# Reshaping a helical minibinder against the protease Prp

The target is the ribosomal processing cysteine protease Prp from a Clostridiales bacterium.

Target sequence: MMIQIILLSDKEGLIKEFTVKGHAGYDRPGRDIVCAAVSAVVQTAVIGLTDVAGINVRHFQQDGFLKCALPEINNAEEKKAAGLILDTMLAGLKSIQMGYPNLILIKERKVD

Starting binder: DLRYVIRVLKKFLKLLKKLRKGFVKKANKVLDDLDDDEKEEKDEVEDAKNFGAPAFDIAIDHLSKNLEKLEKELEEAEAS

Predicted complex (target, then binder):
Amino acid sequence: MMIQIILLSDKEGLIKEFTVKGHAGYDRPGRDIVCAAVSAVVQTAVIGLTDVAGINVRHFQQDGFLKCALPEINNAEEKKAAGLILDTMLAGLKSIQMGYPNLILIKERKVD
Amino acid sequence: DLRYVIRVLKKFLKLLKKLRKGFVKKANKVLDDLDDDEKEEKDEVEDAKNFGAPAFDIAIDHLSKNLEKLEKELEEAEAS
Repeated sequence: MMIQIILLSDKEGLIKEFTVKGHAGYDRPGRDIVCAAVSAVVQTAVIGLTDVAGINVRHFQQDGFLKCALPEINNAEEKKAAGLILDTMLAGLKSIQMGYPNLILIKERKVD
Repeated sequence: DLRYVIRVLKKFLKLLKKLRKGFVKKANKVLDDLDDDEKEEKDEVEDAKNFGAPAFDIAIDHLSKNLEKLEKELEEAEAS
């Protein structure tokens, strides 16, 4: 069973939506720690968007499933802040994946 | 302008550093809760800790370098 992380970016490279699934229900302590790391990185990015940057993201969460979507952002400074927060999230997730390539699958897609 | 972006990212950097500390604390708590005869499980958590902490350091470094670039851009804009 793998943790799947799917990111949708626009043609400018801004991550506009991401989905994380399969990050719950493990019974081995080492796998639980990896799942906790993925969850913490993702949730910190959501807090960064909502509470720090003041961006009203839409998100839905249940056991082992999280989906987050950015609203239309017209302000250039908010767009830049959101982009850097999400790029940082992705860098962290890719680094975790490098240690656990058989547990974590990251898919990056462009949408138009 | 750039002041807003820099202010947001500095606060986010603080959150990432707290996240790293929280991850290490959680891993250590799990290790403390495992029994002496659970060596394989302890080794798995030790490995996760030893890979996970540097992963957060990579993200923190990435953000810190972008902040340095933005601060230099702000200095140049204000000097013009």

The 80-residue binder lays two helices across a mostly helical face of Prp. On helix 1, binder V8 meets target V52, A53 and A81, F12 lies between target T44 and I85, and F23 covers target I33 and A37. On helix 2, binder A48 makes a backbone hydrogen bond to target Y100, A55 rests against target S95 and I96, and F56 reaches target A37 and V41.

Every structure and outcome here is computed, with no assay behind it. Each mutant is built from, and compared with, the current lead, initially the starting design. Edits always name binder residues.

## Mutant 1

Problem: What do F56→Y and L63→H, both on helix 2, do to binding?

Solution: Predicted affinity decreases sharply, and the mutant cannot be placed reliably on Prp. In the lead, F56 touches target A37 and V41, while L63 grazes target T88. Both edits add polarity to greasy side chains, which may be costly to bury.

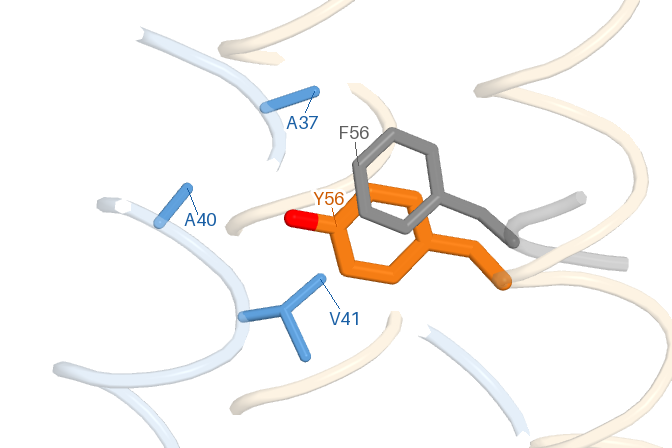
F56→Y beside target A37, A40 and V41, with the old side chain gray, the new one orange and target residues blue. Dashes in these pictures mark polar contacts in a single prediction; the text counts only contacts that most of the models share.

## Mutant 2

Problem: How does L15→F fare alongside L63→I?

Solution: Predicted binding is essentially unchanged, so the lead stays. F15 settles against target T44 and I47, and I63 against target T88, where the leucines made only glancing contact. Binder L19 shifts from target V41 to T44. Closer packing brings no net benefit here.

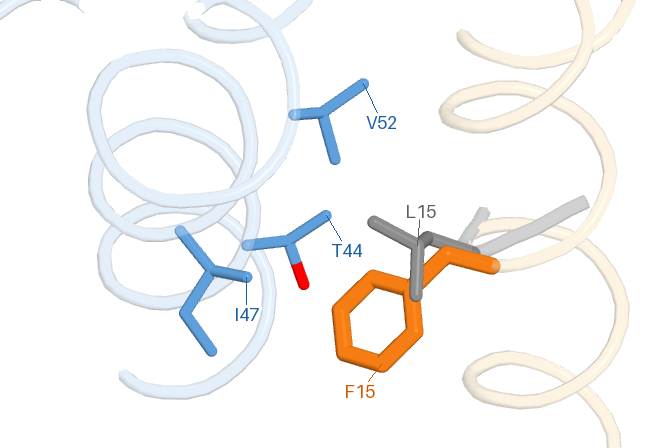
L15→F with target T44, I47 and V52.

## Mutant 3

Problem: What follows from combining V8→I, A55→I and N66→L?

Solution: The trio is predicted to impair binding severely, leaving the pose uncertain. V8 already fits against target V52, A53 and A81, A55 against target S95 and I96, and N66 against target L84. Extra bulk may crowd these sites, though no single edit can be blamed.

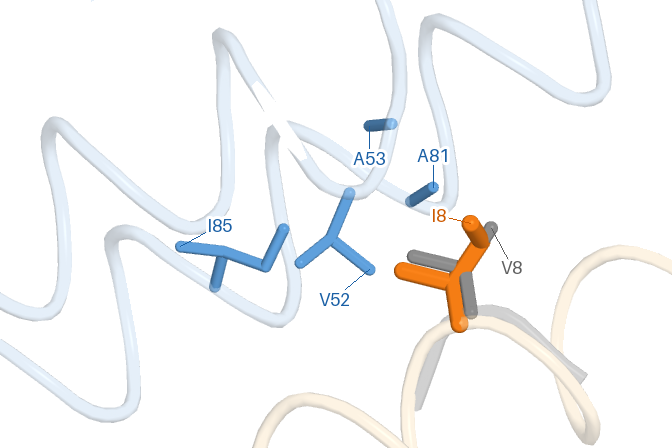
V8→I with target V52, A53, A81 and I85.

## Mutant 4

Problem: How does the design respond to L9→F and A59→L?

Solution: It is predicted to bind far more weakly, with no dependable docking arrangement. L9 originally lies against target L84, and A59 skims target T88 and G92. Light contact need not mean spare room, and either larger side chain could push the helices off Prp.

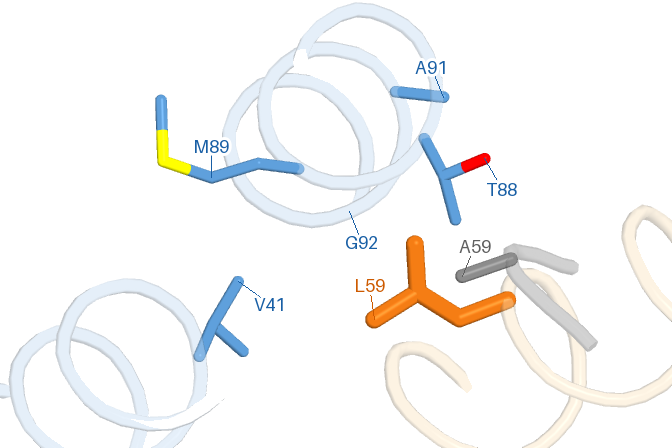
A59→L with target V41, T88, M89, A91 and G92.

## Mutant 5

Problem: What happens with D1→K at the N-terminus and A55→Q on helix 2?

Solution: Predicted affinity decreases, and the binding geometry is in doubt. In the lead, D1 makes a backbone hydrogen bond to target E77 but also brings like charges together. Lysine should relieve that repulsion, so glutamine crowding target S95 and I96 is a plausible, unproven cause.

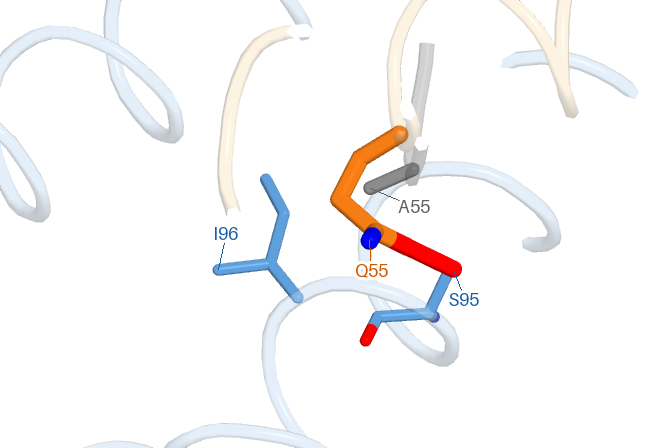
A55→Q with target S95 and I96.

## Mutant 6

Problem: What is the effect of L63→F, N66→D and L70→A along helix 2?

Solution: A large loss of binding is predicted, and no trustworthy pose emerges. The edits put a ring where L63 grazes target T88, add charge where N66 meets target L84, and shorten L70 near target K80 and L84. Any of these could contribute.

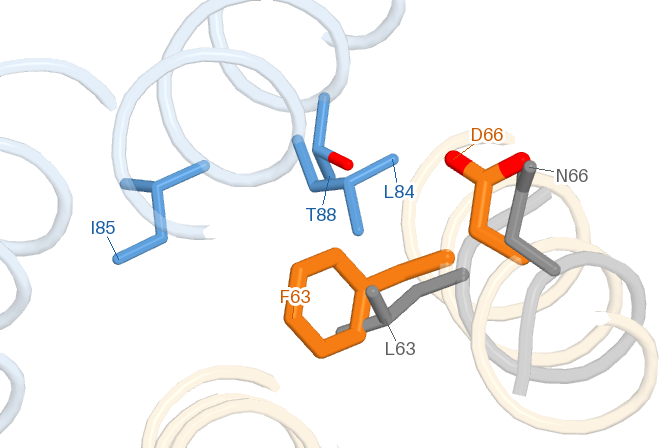
L63→F and N66→D with target L84, I85 and T88.

## Mutant 7

Problem: How do L2→Y, V5→R and V8→Y, early in helix 1, affect the complex?

Solution: Predicted affinity falls steeply, and the binder's placement is unresolved. L2 sits near target K80, V5 against target E77 and K80, and V8 against target V52, A53 and A81. Much larger replacements may not fit, and arginine could also repel target K80.

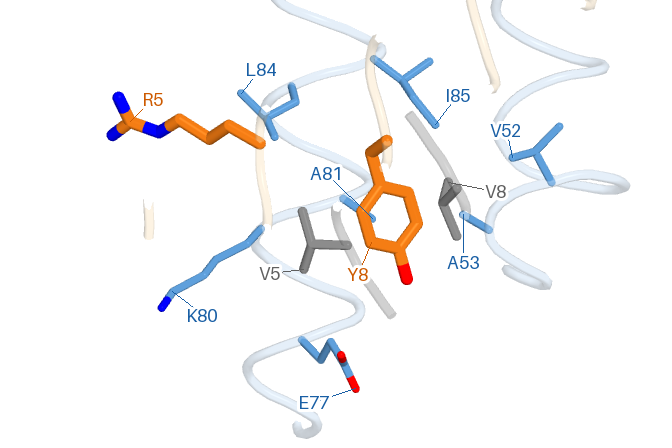
V8→Y and V5→R with target V52, A53, E77, K80, A81, L84 and I85.

## Mutant 8

Problem: What comes of pairing A55→G with I58→V?

Solution: The pair is predicted to improve binding and becomes the current lead. G55 only brushes target G92, S95 and I96, while V58 keeps target S95 and adds A91. Binder H62 gains a hydrogen bond to target T88, and L19 reaches target T44. Smaller side chains may let helix 2 seat better, consistent with the earlier losses involving larger residues at 55.

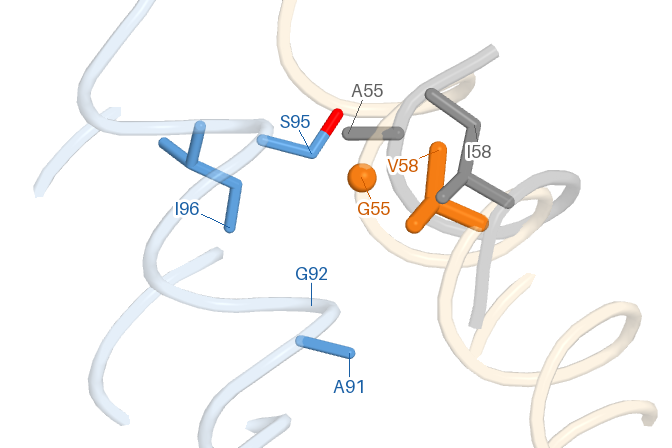
A55→G and I58→V with target A91, G92, S95 and I96.

## Mutant 9

Problem: What does F56→Y do in the company of E73→F?

Solution: This mutant is predicted to bind more weakly. Y56 hydrogen-bonds to the backbone of target A37 and still touches A37 and V41, but loses target A40. F73 finds no stable partner, whereas E73 grazed target K80. The new bond may not repay the cost of burying a hydroxyl.

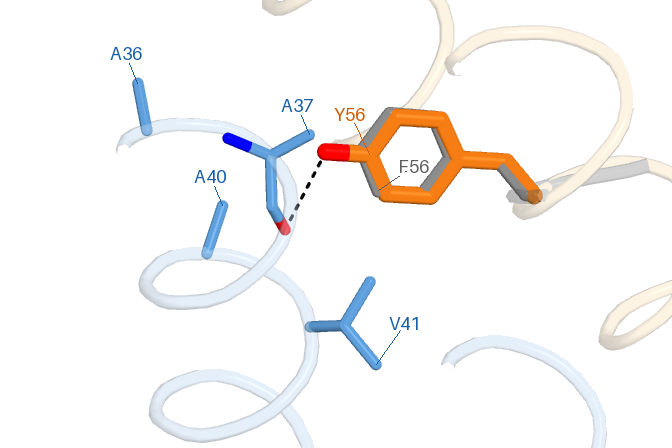
F56→Y with target A36, A37, A40 and V41.

## Mutant 10

Problem: Where do L9→F, A48→M and G55→Q take the design?

Solution: Predicted binding becomes much weaker, without a credible pose. A48 nestles against target G30 and I33 while its backbone bonds to target Y100, probably leaving little room for methionine. F9 and Q55 both appeared in earlier losses, so responsibility is unclear.

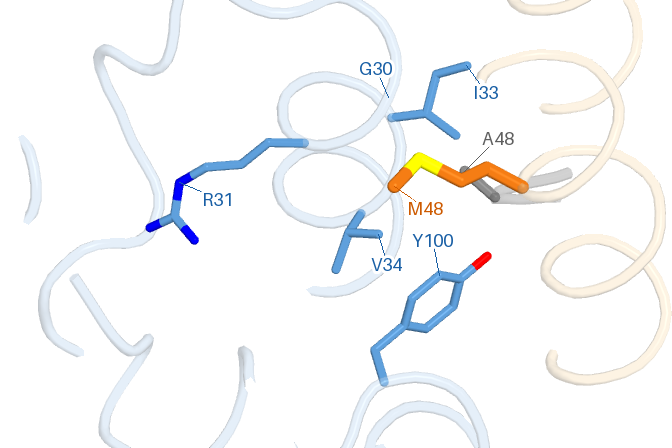
A48→M with target G30, R31, I33, V34 and Y100.

## Mutant 11

Problem: What results from D1→Y together with F12→M?

Solution: Predicted affinity decreases substantially. Y1 keeps the backbone bond to target E77 and leans on target A76 and E77. M12 retains target T44, G48 and I85 but gives up A45 and T88, and binder H62 loses target A91. These modest changes do not clearly explain so large a drop.

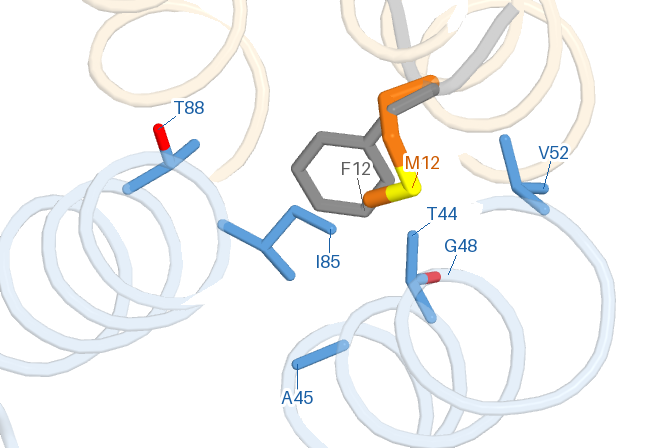
F12→M with target T44, A45, G48, V52, I85 and T88.

## Mutant 12

Problem: How do the β-branched substitutions L15→I and A59→V perform?

Solution: They are predicted to impair binding heavily. I15 touches target T44 and V59 presses on target G92, while binder V58 loses target A91. As with leucine earlier, a larger residue at 59 may prop helix 2 away. β-branching also tends to suit helices poorly.

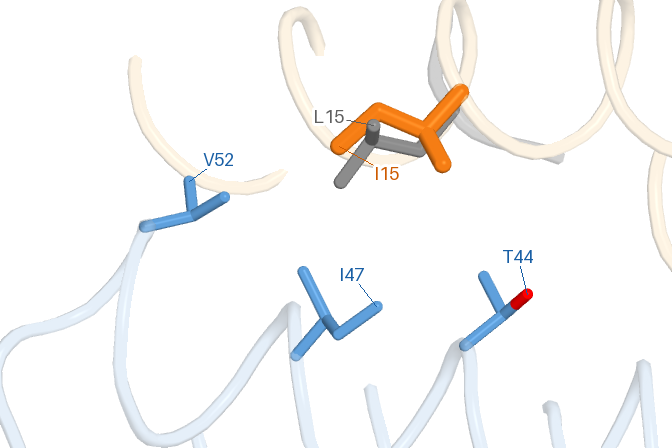
L15→I with target T44, I47 and V52.

## Mutant 13

Problem: What does F12→E do by itself?

Solution: Predicted affinity increases, and E12 joins the current lead. Phenylalanine touched target T44, A45, G48, I85 and T88, whereas glutamate keeps only I85. Binder H62 now also lies against target T88. The contacts offer no clear explanation, and no salt bridge appears for E12.

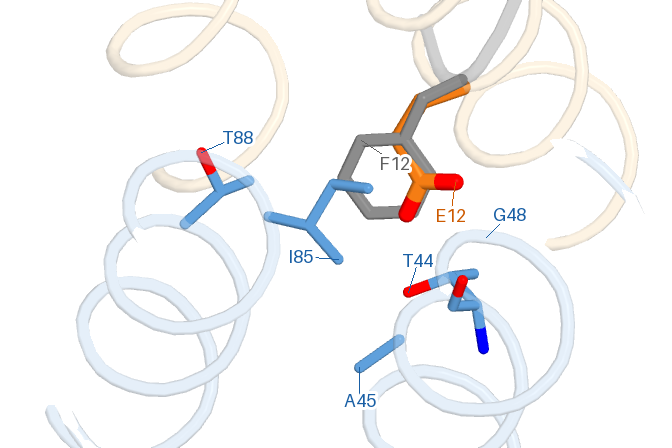
F12→E with target T44, A45, G48, I85 and T88.

## Mutant 14

Problem: What is the combined effect of Y4→W, E44→D and H62→Y?

Solution: The mutant is predicted to bind more tightly, so all three carry forward. W4 trades a hydrogen bond to the backbone of target A53 for packing across target A53, E77, E78 and A81. D44 gives up a salt bridge with target R28. Y62 still covers target D87, T88 and A91, without histidine's hydrogen bond. Broader rings may outweigh the lost polar contacts, though no edit is isolated.

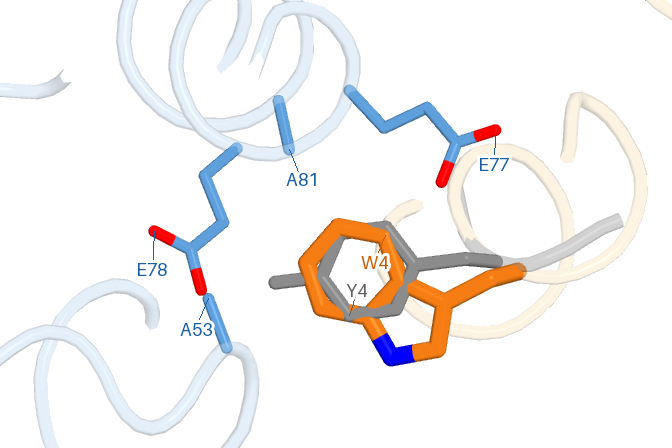
Y4→W with target A53, E77, E78 and A81.

## Mutant 15

Problem: In this new setting, what does the reversal E12→F do?

Solution: Predicted affinity decreases. F12 regains its broad contact with the target, but binder L15 loses target T44 and I47, and F23 loses target A36. The ring may displace the rest of helix 1. Two single-edit comparisons now favor glutamate.

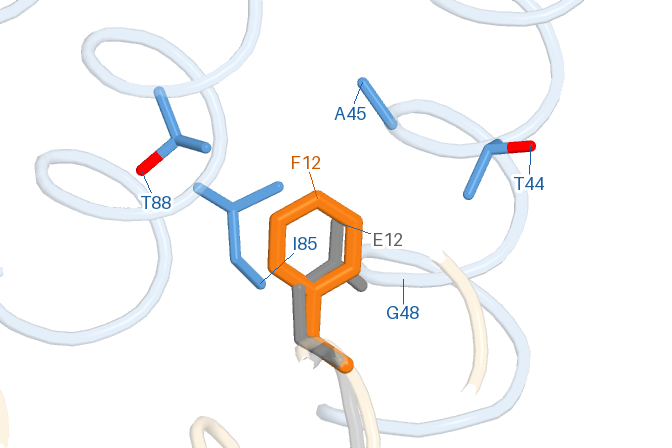
E12→F with target T44, A45, G48, I85 and T88.

## Mutant 16

Problem: What happens with F23→M alone, on helix 1?

Solution: The edit is predicted to impair binding. F23 spans target I33, A36 and A37, while methionine holds only A37. Binder V30 and V45 also lose target I33. The rigid ring probably organizes this hydrophobic cluster better than a flexible chain can.

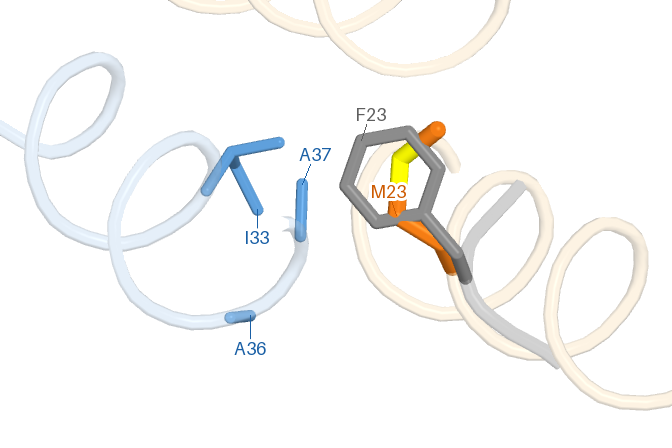
F23→M with target I33, A36 and A37.

## Mutant 17

Problem: How does D1→Y behave when paired with D44→I?

Solution: Predicted binding weakens greatly. Y1 touches target E77 without the backbone hydrogen bond. I44 moves against target G30, which D44 merely skimmed, and binder V30 and V45 lose target I33. Isoleucine may disturb that cluster, but Y1 now features in two large losses and is also suspect.

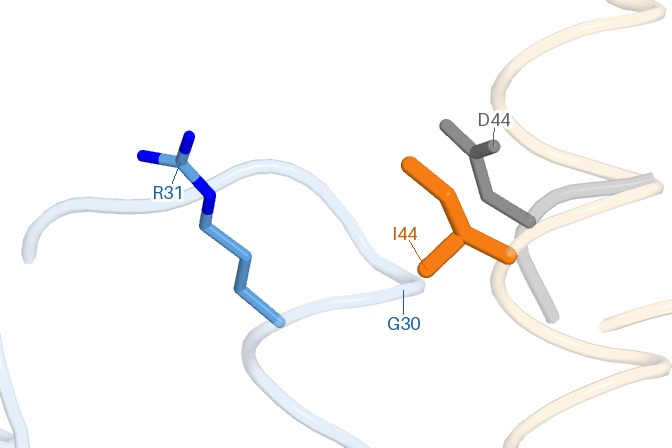
D44→I with target G30 and R31.

## Mutant 18

Problem: What do D1→S and P54→K change?

Solution: Predicted affinity increases, and both edits enter the current lead. S1 only grazes target E77, losing the backbone bond, and K54 brushes target S95 as proline did. Binder D47 loses a backbone bond to target Y100. Contacts do not explain the gain, but replacing proline may steady helix 2, and serine removes a negative charge near target E77.

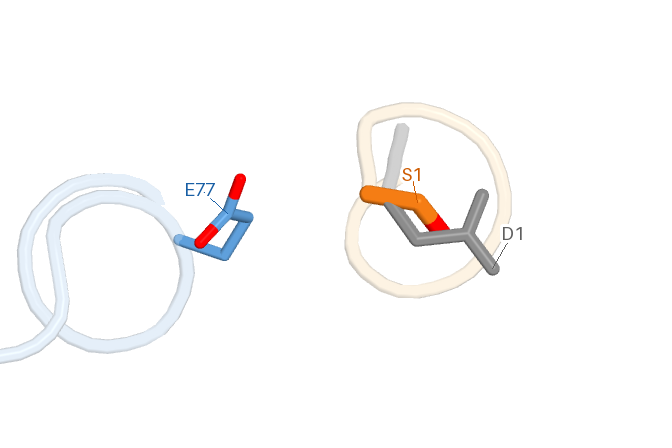
D1→S with target E77.

## The resulting design

Mutant 18 is the best overall, carrying D1→S, Y4→W, F12→E, E44→D, P54→K, A55→G, I58→V and H62→Y. It is predicted to bind far more tightly than the starting design, with a confidently modelled interface.

Final binder: SLRWVIRVLKKELKLLKKLRKGFVKKANKVLDDLDDDEKEEKDDVEDAKNFGAKGFDVAIDYLSKNLEKLEKELEEAEAS

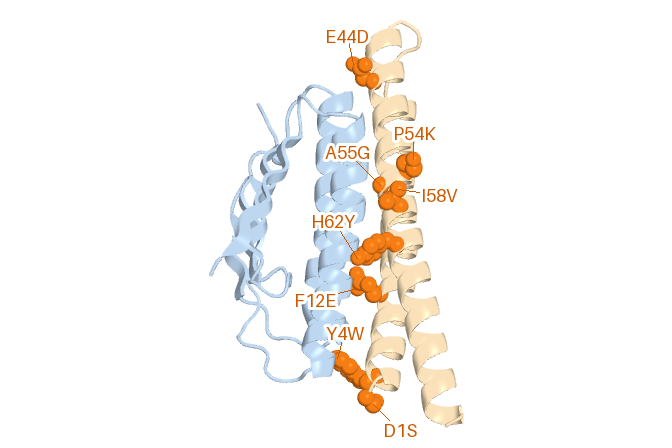
The whole final complex, with the target pale blue, the binder pale orange and side chains that differ from the start as orange spheres.

## What Prp wants from a binder

The predictions favor aromatic rings at selected sites. Binder F23 over target I33, A36 and A37 has direct support from a single edit. W4 over target A53 to E77, E78 and A81, and Y62 over target D87, T88 and A91, helped as part of a group. F56 against target A40 and V41 appears best left without a hydroxyl.

Between the rings, the modelled interface relies on aliphatic residues: binder V8 at target V52 and A53, L9 at target L84, and L15, L16 and L19 around target T44. Where helix 2 approaches Prp closely, the predictions favor small side chains, namely binder A48, G55, V58 and A59. They also prefer glutamate to phenylalanine at binder position 12, despite its sparser contacts.

The changes to avoid, on evidence from combined edits, are added bulk at binder positions 8, 9, 48, 55 and 59, rings at 63, and tyrosine at 1. Against this target, extra contacts or hydrogen bonds alone are a poor guide to predicted affinity.